# Reading a nanobody's interface with ribosomal protein uS17

The target is uS17, a protein of the bacterial small ribosomal subunit.

Target sequence: MSETTVERGTRKVRKGTVVSKSGDKSITVRVERRLLHPIYGKVVKTSKKFHAHDEANVAKVGDTVTIMETRPLSKTKRWRLVSVEEK

Starting nanobody: EVQLVESGGGLVQPGGSLRLSCAASGSISDILFMAWYRQAPGKGRELVAGILAIGATEYADSVKGRFTISRDNAKNTLYLQMNSLRPEDTAVYYCAFETFDDEDDGALAYWGQGTLVTVSS

A model of the two together, with the target as the first chain:
């Protein structure tokens, strides 16, 4: 009997906002995190920027996007645009 | 639950063509990546072709110009058109659908059971 198998955690996925585009099919995506400050006890927003490849060249600055980690079988480690959220 | 059913494999002569299908049943949300992989006897599984949710396609160098991946969005069906087949393309071909995993920051991959393609005279 054939059964579909499921594998969890195969690639890293991030959601964020496009903050810039550079050159040929490259975007920079800002991903925010919220942390409780250990001393002040209030919420602090932090962010990290990821460089991703937009092969279809469809993302615009300001778009909410999902990016996915390329499988690291090569010498390069890259993020790729997988979806743009509709508004 | 989600089920992936591959079809279209078989025996074909060198230079021939086959079209593989992978139909998904059940509810799959937030599909990120759909792909065909293959595994030849005695070798590891390798990516053949994939489609990102945004529509961009990727191909292994060994199949560029010969294979075409496509999808039918209405039916959640993934296709692989294989032309100019060579004996080296003989393998079990697997489809995979990767979705967003709400339980972590990763993808959740569903794998089919595979369909055999044999290219020989």
């Amino acid at each position: 009997m054939s059964e579909t198998t499921v594998e969890r955690g195969t690639r890293k996925v991030r959601k964020g906002t496009v903050v810039s585009k550079s050159g040929d099919k490259s975007i920079t995506v800002r991903v925010e995190r919220r942390l409780l400050h250990p001393i002040y006890g209030k919420v602090v927003k932090t962010s990290k920027k990821f460089h991703a490849h937009d092969e279809a060249n469809v993302a615009k600055v300001g778009d909410t996007v999902t990016i996915m980690e390329t499988r690291p079988l090569s010498k390069t480690k890259r993020w790729r645009l997988v979806s743009v959220e509709e508004k | 639950e989600v089920q992936l059913v591959e079809s279209g494999g078989g025996l074909v002569q060198p230079g021939g063509s086959l079209r593989l299908s992978c139909a998904a049943s059940g509810s799959i949300s937030d599909i990120l990546f759909m792909a065909w992989y293959r595994q030849a006897p005695g070798k590891g599984r390798e990516l053949v072709a994939g489609i990102l949710a945004i529509g961009a396609t990727e191909y292994a160098d060994s199949v560029k110009g010969r294979f075409t991946i496509s999808r039918d969005n209405a039916k959640n069906t993934l296709y692989l058109q294989m032309n100019s087949l060579r004996p080296e393309d003989t393998a079990v071909y697997y489809c995979a659908f990767e979705t967003f995993d709400d339980e972590d920051d990763g993808a959740l991959a569903y794998w089919g059971q595979g369909t055999l393609v044999t290219v020989s005279s």

Residues are numbered sequentially along each chain, without an antibody numbering scheme. All structures and outcomes here come from computation, not experiment.

The binder's CDR3 lies along the target's N-terminal stretch, making backbone hydrogen bonds between target Glu7 and Arg14 and salt bridges to target Arg8 and Arg11. CDR1 rests on target Val13 and Met68, while CDR2 meets the strand carrying target Arg80, Val82 and Ser83.

Each candidate is compared with the parent sequence, the best design up to that point. Mutations are always in the binder.

## 1. Phe33→Glu and Ala53→Arg

Problem: Do Phe33→Glu in CDR1 and Ala53→Arg in CDR2 strengthen the modelled hold on the target?

Solution: Yes, predicted binding strengthens, and both are carried forward. Phe33 lay against target Met68, whereas Glu33 forms salt bridges with target Arg11 and Arg71. Ala53 only grazed target Val82, and Arg53 rests on target Ser83. Binder Tyr37 and Leu47 also engage target Arg71, though a few contacts elsewhere lapse. An acid plausibly suits this basic patch, but neither mutation is tested alone.

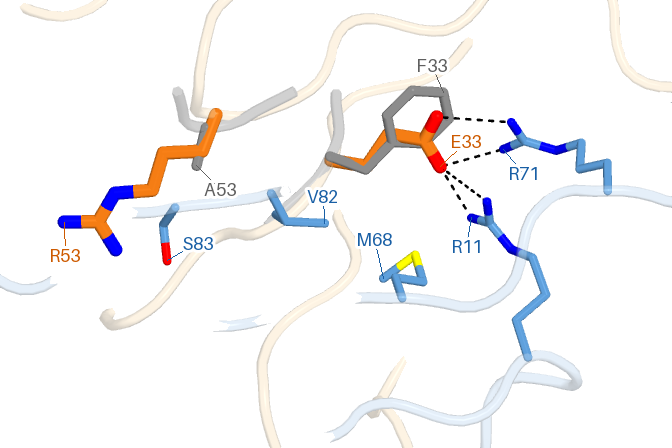
Phe33→Glu and Ala53→Arg near target Arg11, Met68, Arg71 and Ser83, with old side chains gray, new ones orange and target residues blue. Throughout, dashed lines are the polar contacts of just the one model drawn; some don't hold up in repeat predictions, and the text doesn't count them.

## 2. Ile54→Met

Problem: Does Ile54→Met in CDR2 improve the modelled fit?

Solution: No, predicted binding worsens. Methionine keeps the backbone hydrogen bond with target Val82 and lies against target Val82 and Ser83, but loses isoleucine's contact with target Val58. A branched side chain may fill this spot better.

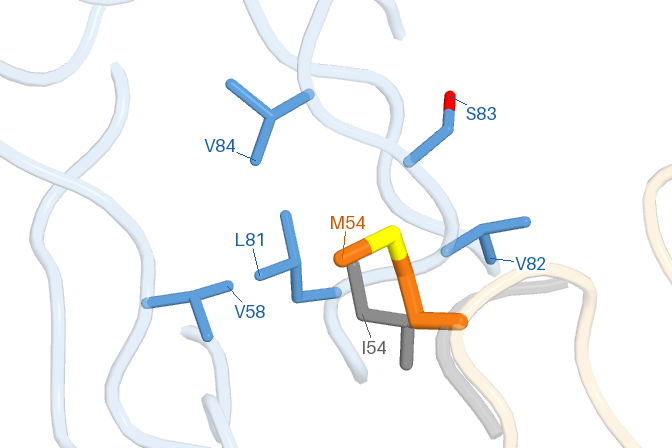
Ile54→Met beside target Val58, Val82 and Ser83.

## 3. Asp102→Glu and Asp105→Met

Problem: With Asp102→Glu and Asp105→Met in CDR3, how would the binder fare?

Solution: It is predicted to outdo the parent sequence, and both are kept. Asp102 had no steady contact, and Glu102 only brushes target Lys15. Met105 retains aspartate's backbone bonds to target Val13 and Arg14 and its packing on the latter. Binder Trp111 regains a hydrogen bond to target Glu7, but such small changes hardly explain the gain.

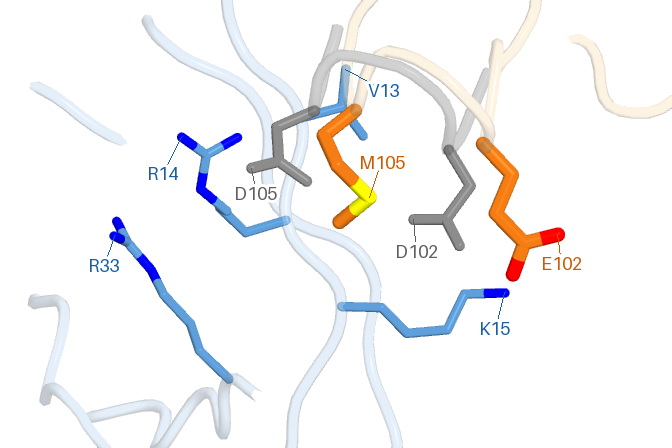
Asp102→Glu and Asp105→Met near target Val13, Arg14 and Lys15.

## 4. Leu52→Arg and Ala56→His

Problem: Would Leu52→Arg with Ala56→His, both in CDR2, be expected to bind less well?

Solution: Yes, far less well in the prediction, which finds no reliable pose. Leu52 lay against target Arg80, and binder Ala56 against target Glu55. Placing one arginine beside another may cause repulsion, though the histidine could also contribute.

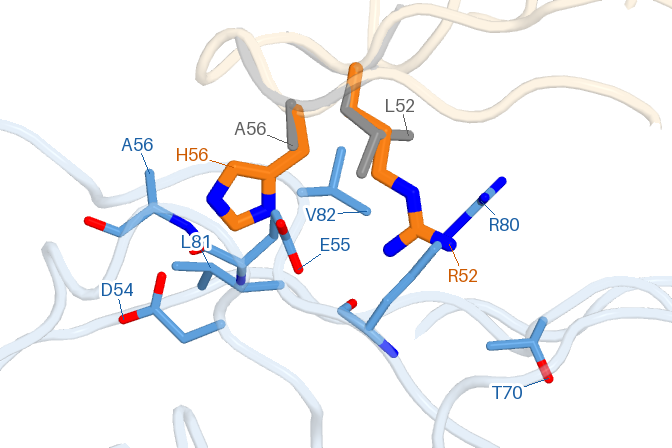
Leu52→Arg and Ala56→His overlaid on the parent's pose, near target Glu55, Arg80 and Val82.

## 5. Glu33→Pro

Problem: Does Glu33→Pro in CDR1 make a better or a worse predicted binder?

Solution: A much worse one, whose modelled placement is uncertain. In the parent sequence, Glu33 pairs with target Arg11, Arg71 and Arg80 and touches target Met68. Proline cannot form those salt bridges and may also distort the backbone.

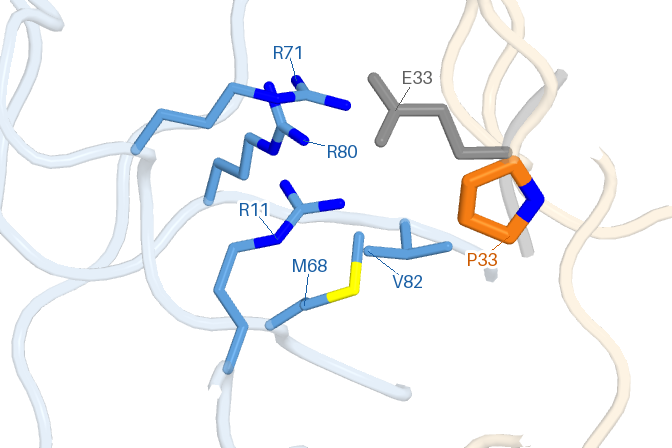
Glu33→Pro overlaid on the parent's pose, near target Arg11, Met68, Arg71 and Arg80.

## 6. Ile54→Val and Gly106→Thr

Problem: Do Ile54→Val in CDR2 and Gly106→Thr in CDR3 strengthen the modelled hold?

Solution: Yes, predicted binding strengthens, and both join the parent sequence. Valine keeps isoleucine's contacts with target Val58, Val82 and Ser83, and trades target Val84 for Leu81. Thr106, like glycine, touches the target only lightly, but neighbouring Ala107 recovers a backbone bond with target Arg11. Either mutation could be responsible.

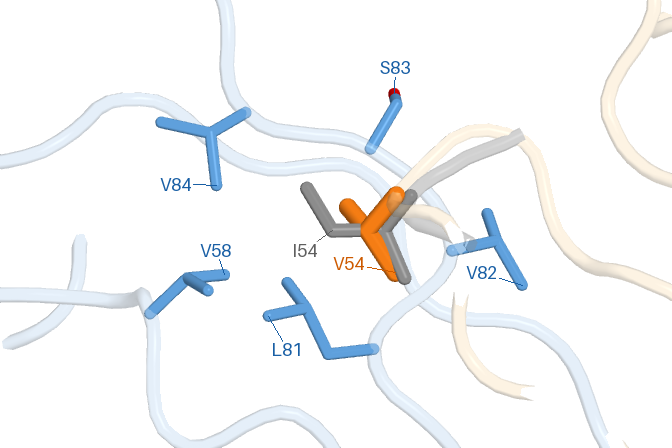
Ile54→Val among target Val58, Leu81, Val82, Ser83 and Val84.

## 7. Ala35→Pro and Asp104→Asn

Problem: Do Ala35→Pro in CDR1 and Asp104→Asn in CDR3 improve the modelled fit?

Solution: No, predicted binding is about unchanged, so neither is kept. Position 35 skims target Arg71 either way. Neutral Asn104 gives up the salt bridge to target Arg8, suggesting that this pairing is dispensable.

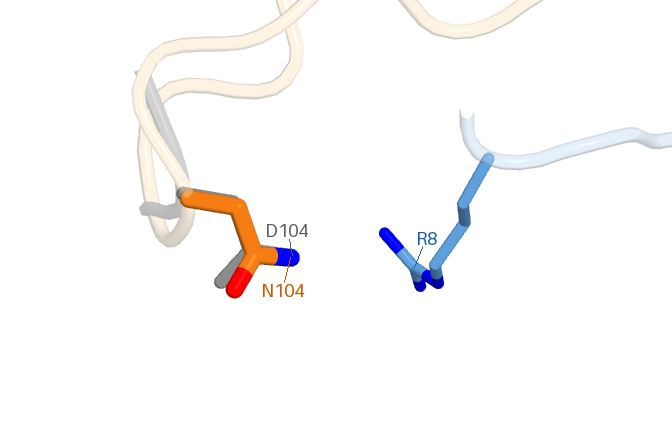
Asp104→Asn beside target Arg8.

## 8. Leu52→Asp and Tyr110→Gln

Problem: With Leu52→Asp in CDR2 and Tyr110→Gln in CDR3, how would the binder fare?

Solution: It is predicted to fare far worse. Leu52 packed against target Arg80 and Val82. Asp52 still touches the valine and forms a salt bridge with the arginine, but binder Glu58 loses its own bridge there. Gln110 gives up tyrosine's packing on target Thr4 and Val6. The new charge pair may simply displace an old one, while nonpolar surface is lost at both sites.

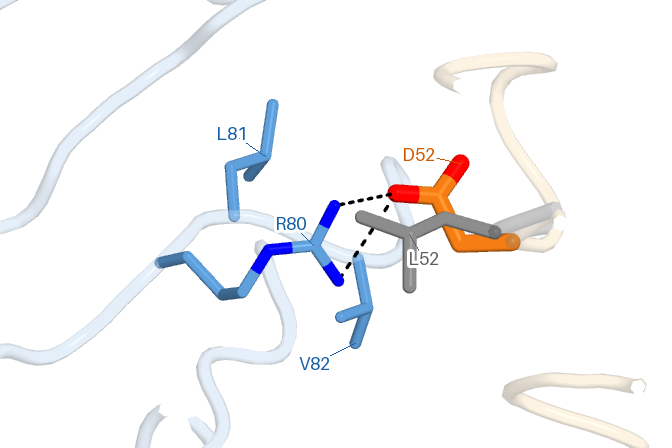
Leu52→Asp beside target Arg80, Leu81 and Val82.

## 9. Phe100→Leu and Asp101→Asn

Problem: Would Phe100→Leu with Asp101→Asn, both in CDR3, be expected to bind less well?

Solution: No, about as well in the prediction, and the parent sequence stays. Leucine keeps phenylalanine's contact with target Val13 but not Lys15, and Asn101 drops the salt bridge to target Arg8. Binder Asp104 remains available to that arginine, which may soften the loss.

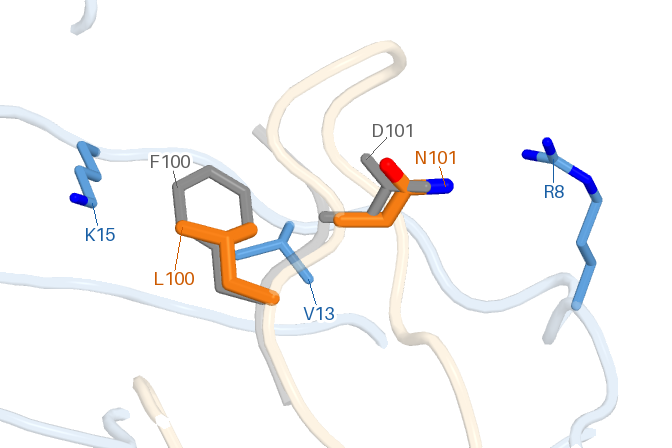
Phe100→Leu and Asp101→Asn near target Arg8, Val13 and Lys15.

## 10. Phe100→Leu and Asp104→Thr

Problem: Do Phe100→Leu and Asp104→Thr in CDR3 make a better or a worse predicted binder?

Solution: Neither; it stays comparable and is not adopted. Leu100 again holds target Val13 without Lys15, and Thr104 forfeits the salt bridge to target Arg8. One nearby acid, here binder Asp101, seems enough.

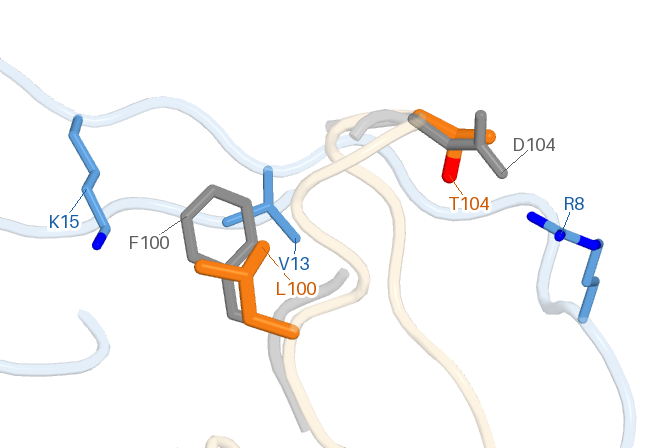
Phe100→Leu and Asp104→Thr near target Arg8, Val13 and Lys15.

## 11. Asp104→Asn and Leu108→Phe

Problem: Do Asp104→Asn and Leu108→Phe in CDR3 strengthen the modelled hold?

Solution: No, predicted binding stays roughly where it was, and neither is retained. Asn104 again loses its charge pairing. Phe108 keeps leucine's contact with target Arg8 but not Val6, and binder backbone bonds to target Thr4 and Thr5 lapse. This end of the interface appears to tolerate some loosening.

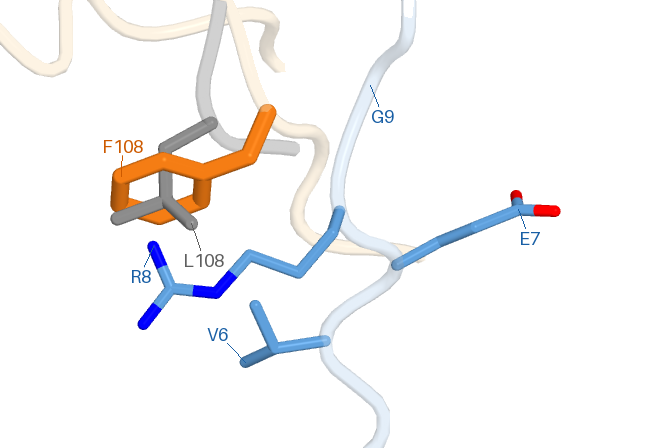
Leu108→Phe near target Val6 and Arg8.

## 12. Leu52→Asp and Asp101→Thr

Problem: Do Leu52→Asp in CDR2 and Asp101→Thr in CDR3 improve the modelled fit?

Solution: No, predicted binding worsens sharply, with no dependable pose. The pair removes the leucine lying on target Arg80 and Val82 and an acid paired with target Arg8. Since candidate 9 tolerates losing that acid, position 52 is the likelier cause.

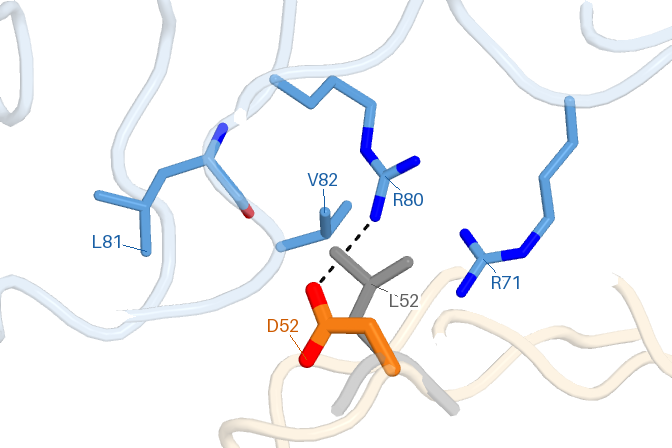
Leu52→Asp near target Arg71, Arg80 and Val82.

## 13. Leu32→Arg

Problem: With Leu32→Arg in CDR1, how would the binder fare?

Solution: It is predicted to fare far worse, and its position becomes uncertain. Leu32 nestles against target Val13 and Val82, a nonpolar patch that probably cannot accommodate a long, charged side chain.

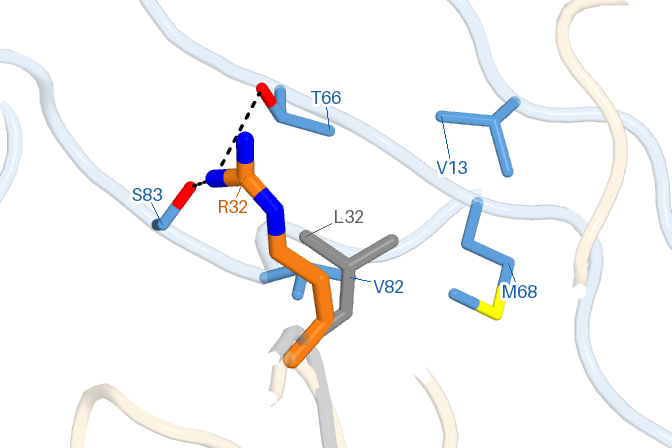
Leu32→Arg near target Val13, Met68 and Val82.

## 14. Leu32→Phe

Problem: Would the CDR1 variant Leu32→Phe be expected to bind less well?

Solution: Yes, much less well in the prediction, again without a trustworthy pose. Phenylalanine is nonpolar like leucine, so size and shape probably also matter against target Val13 and Val82.

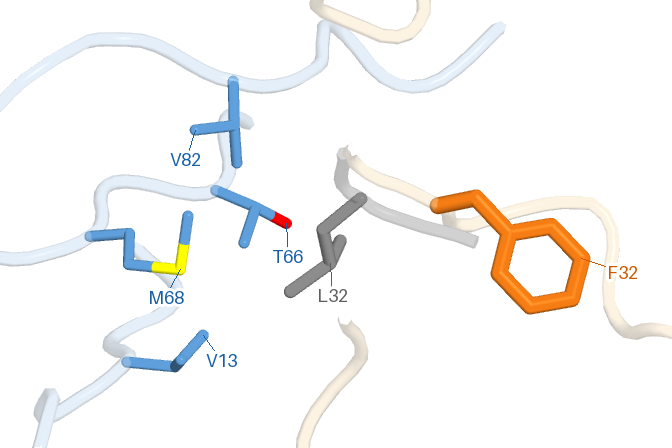
Leu32→Phe overlaid on the parent's pose, near target Val13, Met68 and Val82.

## 15. Phe100→Leu and Ala109→Gly

Problem: Do Phe100→Leu and Ala109→Gly in CDR3 make a better or a worse predicted binder?

Solution: Neither; it is comparable, and the parent sequence stands. Leu100 still covers target Val13 while releasing Lys15. Gly109 preserves alanine's hydrogen bond with target Glu7, which runs between backbones and needs no side chain.

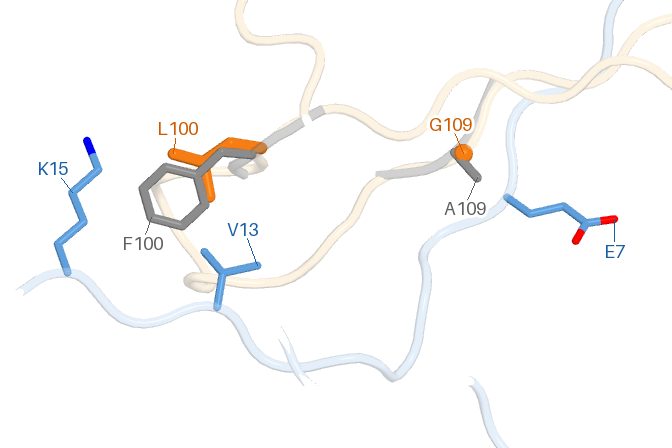
Phe100→Leu and Ala109→Gly near target Glu7, Val13 and Lys15.

## 16. Leu52→His

Problem: Does Leu52→His in CDR2 strengthen the modelled hold?

Solution: No, predicted binding is far weaker, and no convincing pose emerges. This mutation isolates position 52. Together with the arginine and aspartate candidates, it suggests that target Arg80 and Val82 favor leucine's nonpolar surface over polar replacements.

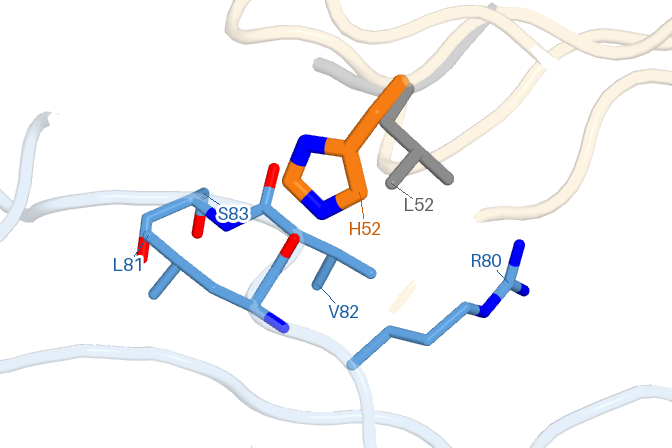
Leu52→His overlaid on the parent's pose, near target Arg80 and Val82.

## 17. Ala107→Phe and Tyr110→Gln

Problem: Do Ala107→Phe and Tyr110→Gln in CDR3 improve the modelled fit?

Solution: No, predicted binding worsens greatly. Phe107 adds packing on target Gly9, Arg11 and Val13 but loses alanine's backbone bond with Arg11. Gln110 touches target Val6 but no longer Thr4. The ring may pry the backbones apart, although Tyr110→Gln also appears in candidate 8 and could be to blame.

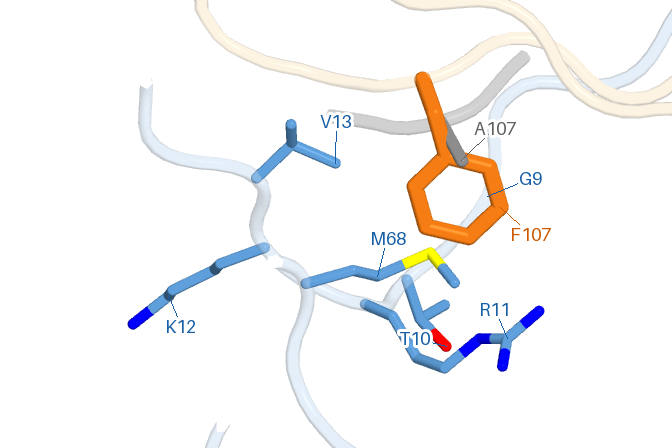
Ala107→Phe near target Gly9, Arg11 and Val13.

## 18. Leu108→Ile

Problem: With Leu108→Ile in CDR3, how would the binder fare?

Solution: It is predicted to beat the parent sequence, and the mutation is kept. Isoleucine stays on target Arg8 and leaves Val6, as phenylalanine did. Elsewhere, binder Glu98 gains a hydrogen bond to target Thr10, Thr106 settles on target Gly9 and Leu32 reaches target Met68, while Asp104 loses its salt bridge. Branching near the backbone may seat the loop better.

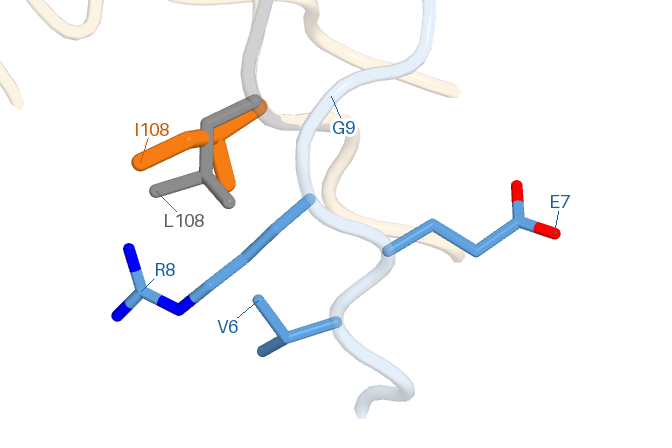
Leu108→Ile near target Val6, Arg8 and Gly9.

## What the predictions favor

Candidate 18 is the best design, predicted to bind far better than the start and with a confidently modelled interface. It carries Phe33→Glu, Ala53→Arg, Ile54→Val, Asp102→Glu, Asp105→Met, Gly106→Thr and Leu108→Ile.

Final sequence: EVQLVESGGGLVQPGGSLRLSCAASGSISDILEMAWYRQAPGKGRELVAGILRVGATEYADSVKGRFTISRDNAKNTLYLQMNSLRPEDTAVYYCAFETFDEEDMTAIAYWGQGTLVTVSS

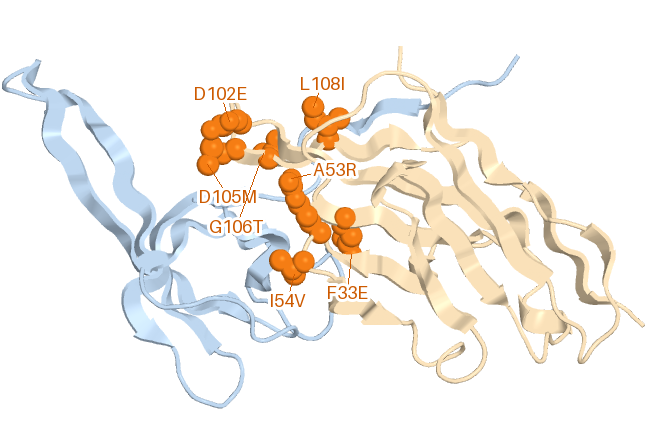
The final complex, with the target pale blue, the binder pale orange and side chains that differ from the start as orange spheres.

The predictions favor leucine at binder positions 32 and 52, against target Val13, Met68 and Val82, and a compact, branched residue at 54 that reaches target Val58. Acids at binder 33, 58 and 98 complement target Arg11, Arg71 and Arg80. CDR3 does well lying backbone to backbone along the target's N-terminal stretch, with isoleucine at 108. Binder positions 100, 101, 104 and 109 tolerate the substitutions tried.

The predictions disfavor polar residues at binder 52, arginine or phenylalanine at 32, proline at 33 and methionine at 54. Bulk at 107 and loss of Tyr110 also look risky, though neither is tested alone.